# Mutations in a minibinder against a tRNA-binding domain-containing protein

Target, a tRNA-binding domain-containing protein: MKEQIDYSDFDKIDMRIGRVVRVEDFVEAIKPAYKVWVDLGPEIGVKQSSAQILKHQSKEDLLNKLVVCVVNFPPKQIGPFRSEVLIIGAHDGTEDPGNWIVIRPIKEVPLGGIIK

Starting binder: SNMSREEKRKVLIALLKKYLEKAGNKDYDVEKAAEFLLEEAKEAATKQEVIDVLKEFYGEQLGPKYKSNW

Co-folded model of the target and the binder:
Amino acid sequence: MKEQIDYSDFDKIDMRIGRVVRVEDFVEAIKPAYKVWVDLGPEIGVKQSSAQILKHQSKEDLLNKLVVCVVNFPPKQIGPFRSEVLIIGAHDGTEDPGNWIVIRPIKEVPLGGIIK
Amino acid sequence: SNMSREEKRKVLIALLKKYLEKAGNKDYDVEKAAEFLLEEAKEAATKQEVIDVLKEFYGEQLGPKYKSNW
Repeated sequence: MKEQIDYSDFDKIDMRIGRVVRVEDFVEAIKPAYKVWVDLGPEIGVKQSSAQILKHQSKEDLLNKLVVCVVNFPPKQIGPFRSEVLIIGAHDGTEDPGNWIVIRPIKEVPLGGIIK
Repeated sequence: SNMSREEKRKVLIALLKKYLEKAGNKDYDVEKAAEFLLEEAKEAATKQEVIDVLKEFYGEQLGPKYKSNW
């Protein structure tokens, strides 16, 4: 278990609700991943992400679905692709490639919705 | 002396294939990735400089499989 933190540490993480609007294979990624574009609402707009989620989610499963994104990391360069946001996923407990399962809200919520 | 483009390509393809073998991306396009890196490494003169370019663009992809989903 990680060390205890204060609420102020948690509050530094800017998490938003977005909707997946585009998903592509990422053939230049060494680790299996999709390129995913997420609409994070009118304030933030559409952001792109590299996500290692192939094992449990097809492109069809992801398209038009709400997802949770961390939006305040520095962008991460992966080959020719700059990943701007982190799509939050749960580990499936295996060592298989692409083994993360996307976390989603139970119900519809507005895009760009703040998560605490 | 300075590495030729073909010498750089051989180094990049060998390294990319080595890391791919470990990571298992079945859709991987090694030639497309190598072409990208060759352009970024055009000023590199040595093998180590070519490797440094690969690490700049793929660094976290070269590490442990289970660090993050990013």

All structures and binding effects described here are computed, not measured.

## Candidate 1: F57L

What happens when leucine replaces Phe57 in the binder's third helix?

Result: Predicted binding is essentially unchanged, and the starting design remains the baseline. Leucine gives up the ring's packing against target Gln77 and Gly79 but keeps the backbone hydrogen bond with Gly79. New contacts, from binder Leu20 to target Ile30 and binder Tyr28 to target Val27, may compensate.

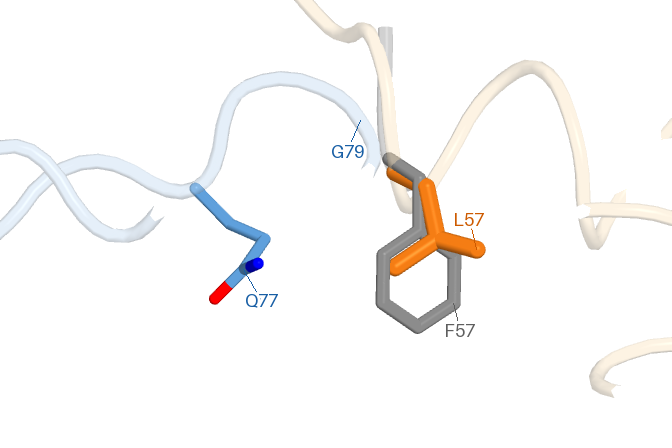
F57L beside target Gln77 and Gly79, with the old side chain gray, the new one orange and target residues blue. Here and below, any dashes link polar atoms that lie close in one sampled model; the text follows the consensus of the predictions, so the two can differ.

## Candidate 2: K32N and Y58W

How does the binder fare with asparagine at 32 in helix 2 and tryptophan at 58 in helix 3?

Result: It is predicted to bind more weakly. In the baseline, Lys32 forms a salt bridge with target Glu28, while Tyr58 hydrogen-bonds to that glutamate's backbone and contacts target Ile30 and Gly79. The candidate cannot be placed reliably; lost charge, added bulk or both could be responsible.

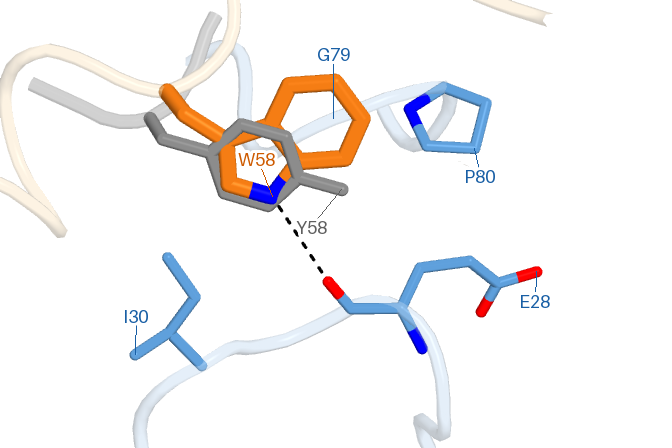
Y58W with target Glu28, Ile30, Gly79 and Pro80.

## Candidate 3: E60D

What follows from shortening the binder's acidic loop residue Glu60 to aspartate?

Result: Predicted binding is improved, and E60D joins the baseline. Both side chains lie against target Lys76, but only glutamate forms a salt bridge in this comparison, so the contacts do not explain the gain.

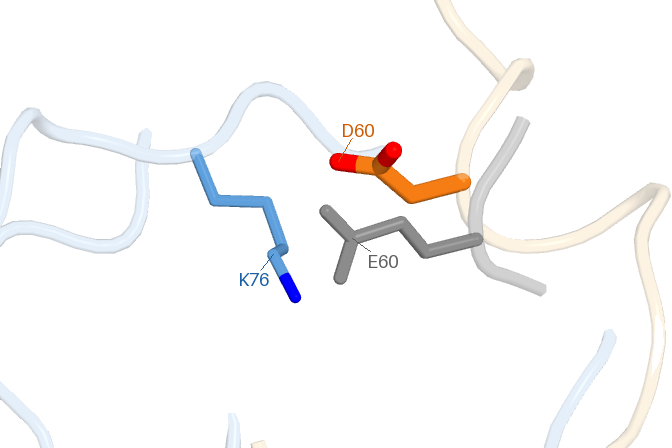
E60D beside target Lys76.

## Candidate 4: F57W and S68M

What is the effect of enlarging both helical Phe57 and loop residue Ser68 in the binder?

Result: The modelled interface deteriorates. Trp57 preserves phenylalanine's contacts, and Met68, like serine, only grazes target Gln52 and Trp100, now also brushing Lys76. Binder Trp70 loses its packing against target Ser83, but neither mutation can be singled out.

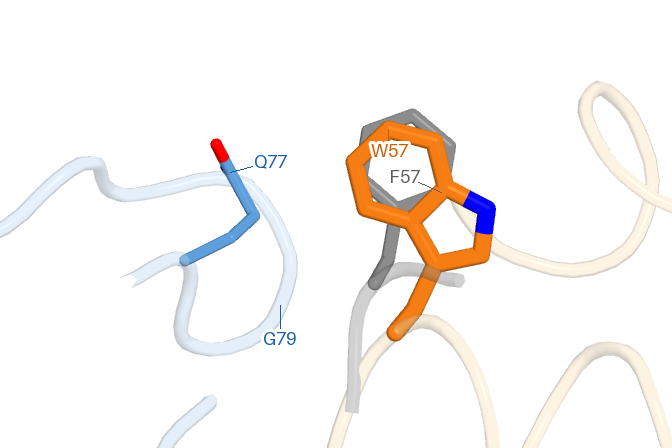
F57W with target Gln77 and Gly79.

## Candidate 5: Y28I

How does isoleucine compare with tyrosine at binder loop position 28?

Result: Predicted binding is greatly reduced. Tyr28 lies along target Glu28, Ala29 and Ile30. A smaller, branched side chain may cover this loop less well in the present baseline, though the candidate's placement is too uncertain to tell.

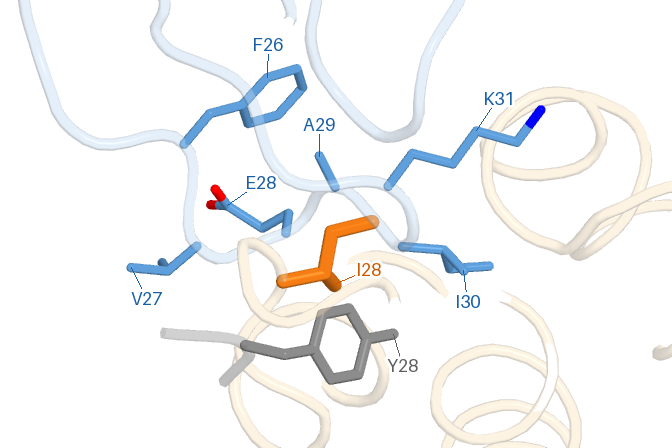
Y28I, overlaid on the earlier design's pose, with target residues Phe26 through Lys31.

## Candidate 6: Y28N and K65V

What if the binder's loops carry asparagine at 28 and valine at 65?

Result: The pair is predicted to be severely damaging. It removes Tyr28's broad surface and a lysine that only skims target Lys31 and Glu95. Losing the ring is a plausible cause, but the mutations are not separated and no dependable structure emerges.

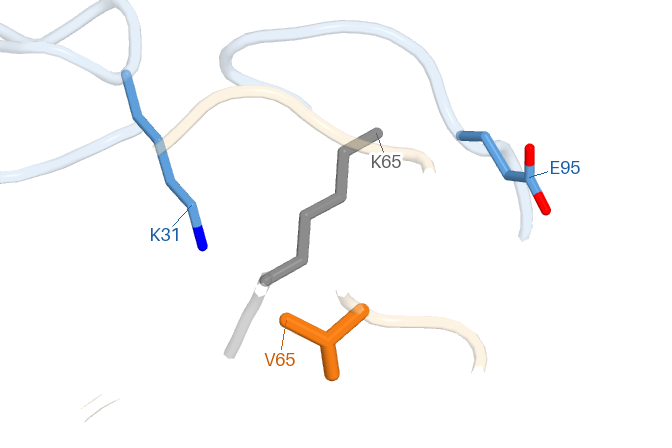
K65V with target Lys31 and Glu95.

## Candidate 7: S68Y

What does an aromatic ring do in place of Ser68, near the binder's C terminus?

Result: It is predicted to be tolerated, and the baseline stays. Serine lightly contacts target Gln52 and Trp100; tyrosine hydrogen-bonds to Gln52 through its backbone, which needs no ring. Binder Trp70 again loses packing against target Ser83, suggesting that this loss alone does not explain candidate 4.

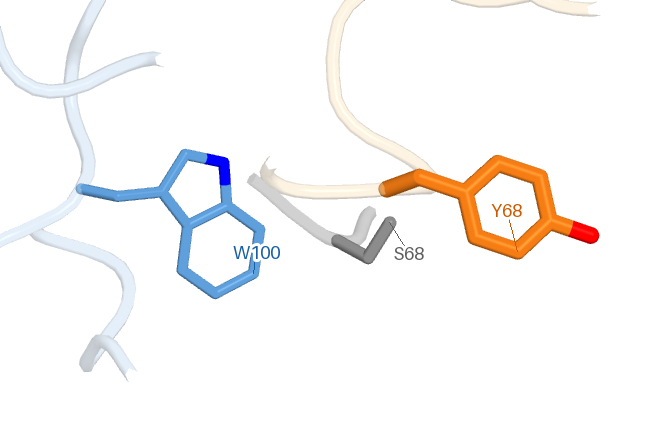
S68Y beside target Trp100.

## Candidate 8: Y19A and Y66L

How does the binder respond to alanine at 19 in helix 1 and leucine at loop position 66?

Result: Predicted binding is reduced. Ala19 still contacts target Ile30, as tyrosine does, and neither residue at 66 steadily engages the target. The contacts leave the decline unexplained.

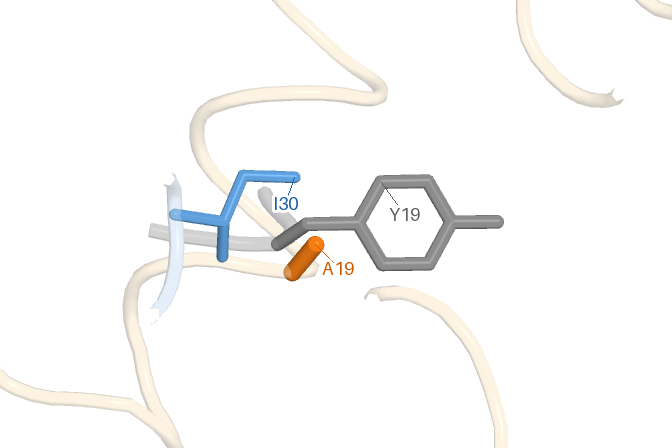
Y19A beside target Ile30.

## Candidate 9: Q61D

What happens when binder loop residue Gln61 becomes aspartate?

Result: This candidate is predicted to bind more weakly. Glutamine nestles against target Ala29, Ile30, Lys31 and Ile78 and hydrogen-bonds to Ile30's backbone. Aspartate's placement is uncertain, but its shorter, charged side chain has no hydrogen-bond donor and may suit this site poorly.

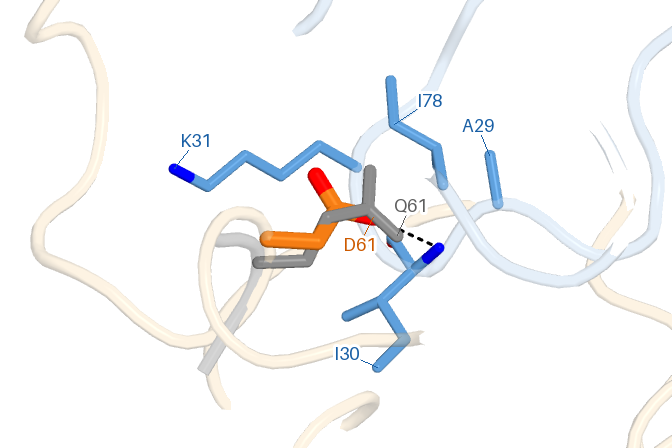
Q61D with target Ala29, Ile30, Lys31 and Ile78.

## Candidate 10: L20A

What comes of trimming Leu20 in the binder's first helix to alanine?

Result: The modelled interface improves greatly, and L20A is carried forward with E60D. Either residue makes only marginal contact with target Ile30. Elsewhere, binder Tyr28 gains contact with target Val27 and a hydrogen bond to target Glu28's backbone, while binder Gln61 gains one to target Lys31's backbone. Removing bulk may let these neighbours settle against the target loop.

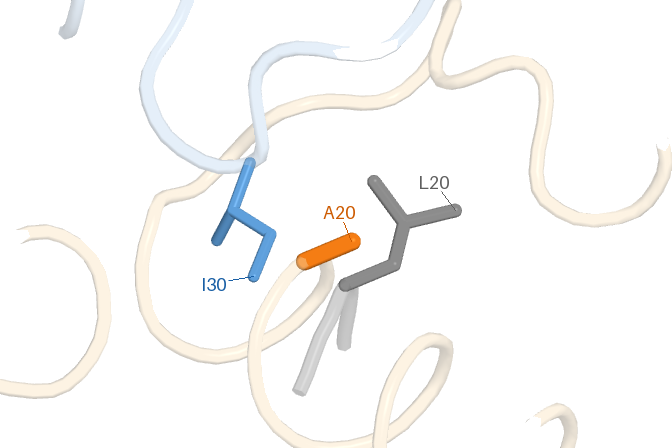
L20A beside target Ile30.

## Candidate 11: K32M and N69L

How do hydrophobic replacements for the binder's helical Lys32 and loop residue Asn69 perform?

Result: Predicted binding is sharply reduced. Met32 contacts target Val27 and Glu28 but cannot form lysine's salt bridge. Leu69 meets target Leu86, Ile88 and Trp100 but lacks asparagine's hydrogen bonds to the backbones of Gln52 and Ile87. Binder Tyr19, Asn25 and Tyr28 also lose contacts. The new packing apparently cannot replace these interactions.

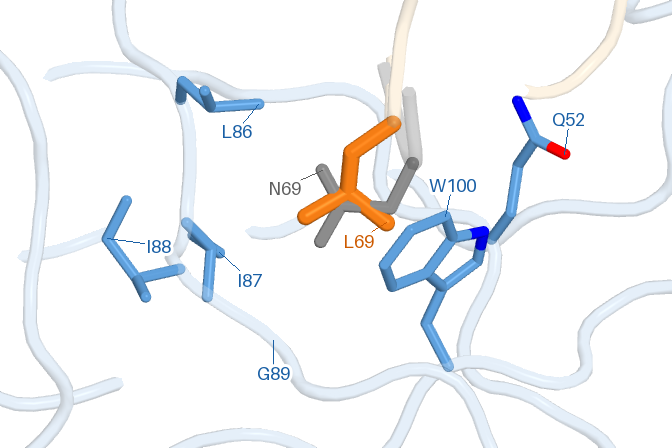
N69L with target Gln52, Leu86 through Gly89, and Trp100.

## Candidate 12: Q61H

What changes with histidine in place of binder Gln61?

Result: Predicted binding is about the same, so Gln61 stays. Histidine keeps the packing against target Ile30, Lys31 and Ile78 and adds Ala29. It retains the hydrogen bond to Lys31's backbone but loses that to Ile30's. Its ability to donate a hydrogen bond may distinguish it from aspartate.

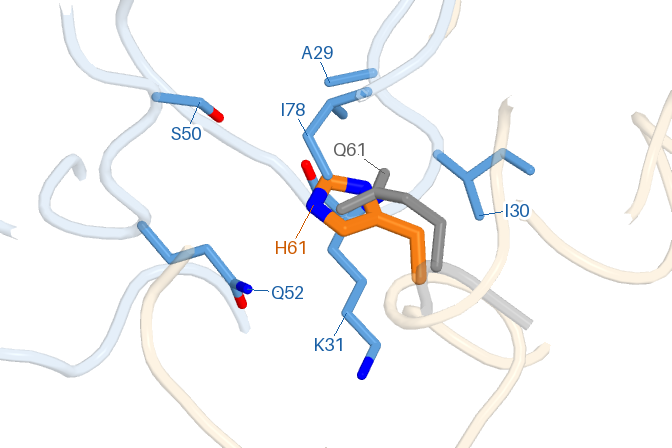
Q61H with target Ala29, Ile30, Lys31, Ser50, Gln52 and Ile78.

## Candidate 13: Y28R and F57L

What happens when arginine at binder position 28 accompanies leucine at 57?

Result: The modelled interface deteriorates. Arg28 hydrogen-bonds to the backbones of target Glu28 and Ala29 but loses tyrosine's packing against Val27 and Glu28. Leu57 again sheds the ring's contacts. Binder Leu62 gains packing with target Ile30, while binder Gln61 loses it with target Lys31. Candidate 1 points suspicion toward Y28R, although its baseline differs.

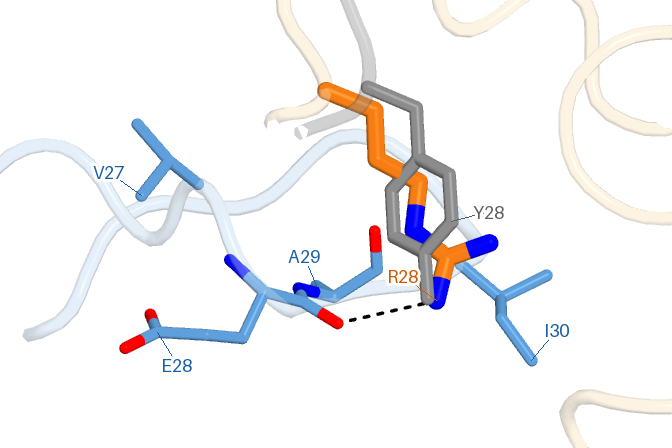
Y28R with target Val27 through Ile30.

## Candidate 14: D29L

How does leucine serve in place of binder loop residue Asp29?

Result: The binder is predicted to bind far more weakly. Asp29 rests against target Val27, and their backbones share a hydrogen bond. Leucine might disturb the loop shape behind this pairing, but the complex cannot be modelled with confidence.

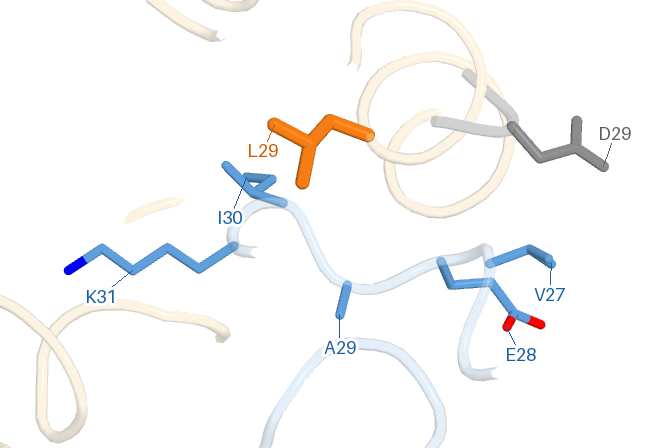
D29L, overlaid on the earlier design's pose, with target Val27 through Lys31.

## Candidate 15: K65R

What is the effect of exchanging binder loop residue Lys65 for arginine?

Result: The exchange is predicted to be tolerated, and the baseline keeps lysine. Arginine preserves the charge and hydrogen-bonds to the backbone of target Glu95, a residue lysine only brushes, without evident benefit.

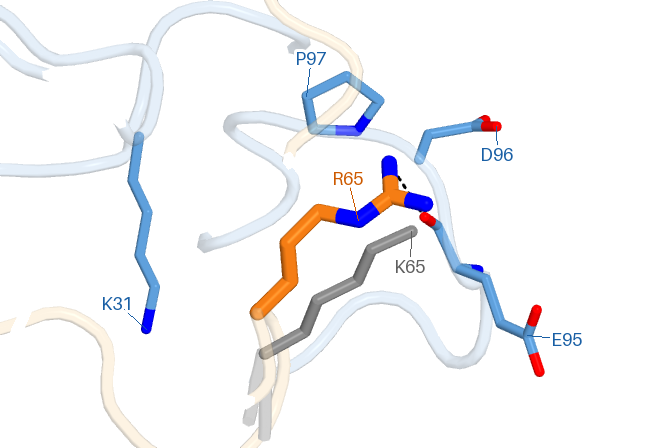
K65R with target Lys31, Glu95, Asp96 and Pro97.

## Candidate 16: D60G

What if binder position 60 has no side chain?

Result: Predicted binding is reduced. In the current baseline, Asp60 does form a salt bridge with target Lys76, whereas glycine scarcely reaches target Lys31 and Lys76. Binder Tyr28 and Tyr58 also lose packing against target Val27 and Glu28, respectively. Lost charge and a looser loop could both contribute.

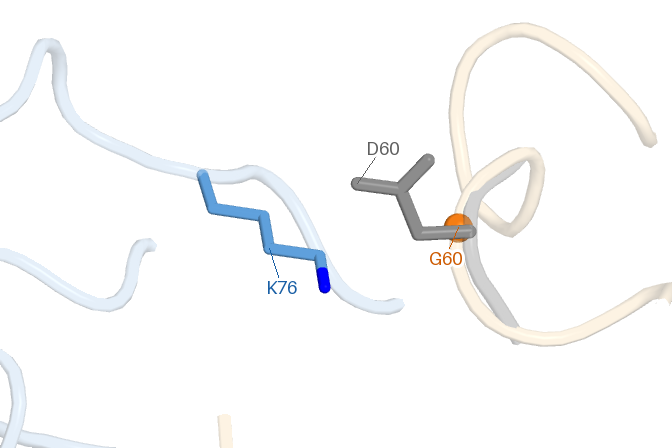
D60G beside target Lys76.

## Candidate 17: Y28I and G63D

How does isoleucine at binder position 28 fare alongside aspartate at loop position 63?

Result: The pair is predicted to be advantageous, and both mutations are kept. Ile28 contacts target Glu28, Ala29 and Ile30, without tyrosine's hydrogen bond or its contact with Val27. Asp63's backbone hydrogen-bonds to target Lys31, which glycine only grazes. Binder Tyr66 gains a backbone hydrogen bond to that lysine as Pro64 loses one, and binder Lys67 gains a salt bridge with target Glu95. Binder Tyr58 and Asp60 lose some packing.

The contrast with candidate 5 suggests that Y28I depends on context. G63D, the intervening L20A or both could account for the difference.

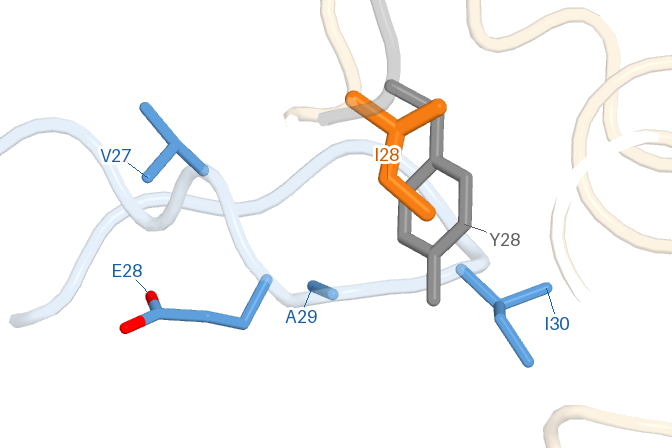
Y28I with target Val27 through Ile30.

## L20A, Y28I, E60D and G63D together

Candidate 17 is the best design overall, with a confidently modelled interface and greatly improved predicted binding relative to the start.

Final binder: SNMSREEKRKVLIALLKKYAEKAGNKDIDVEKAAEFLLEEAKEAATKQEVIDVLKEFYGDQLDPKYKSNW

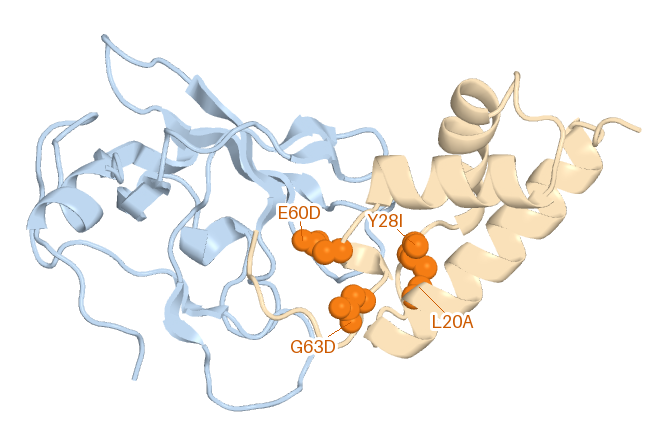
The final complex, with the target pale blue, the binder pale orange and side chains that differ from the start as orange spheres.

## What this target wants from a binder

The predictions favor close packing and backbone hydrogen bonds along the target loop from Val27 to Pro32. Binder Leu16, Tyr19, Ala23, Ile28 and Tyr58 surround target Ile30, while binder Asn25, Asp29 and Gln61 hydrogen-bond to the loop's backbone. On the binder, position 20 favors alanine over leucine, 61 accepts glutamine or histidine, and 28 suits tyrosine or, in the final context, isoleucine.

Complementary charges flank this patch, with binder Lys32 facing target Glu28 and binder Asp60 facing target Lys76. Binder Phe36 and Phe57 cover the region around target Gly79. In the binder's tail, Asn69 hydrogen-bonds to target Gln52 and Ile87, and binder Trp70 lies against target Lys76 and Ser83 through Leu86.

The predictions disfavor leucine at binder position 29, glycine at 60 and aspartate at 61. Keeping Tyr19, Lys32, Tyr58 and Asn69 also looks prudent, although that evidence comes only from paired mutations.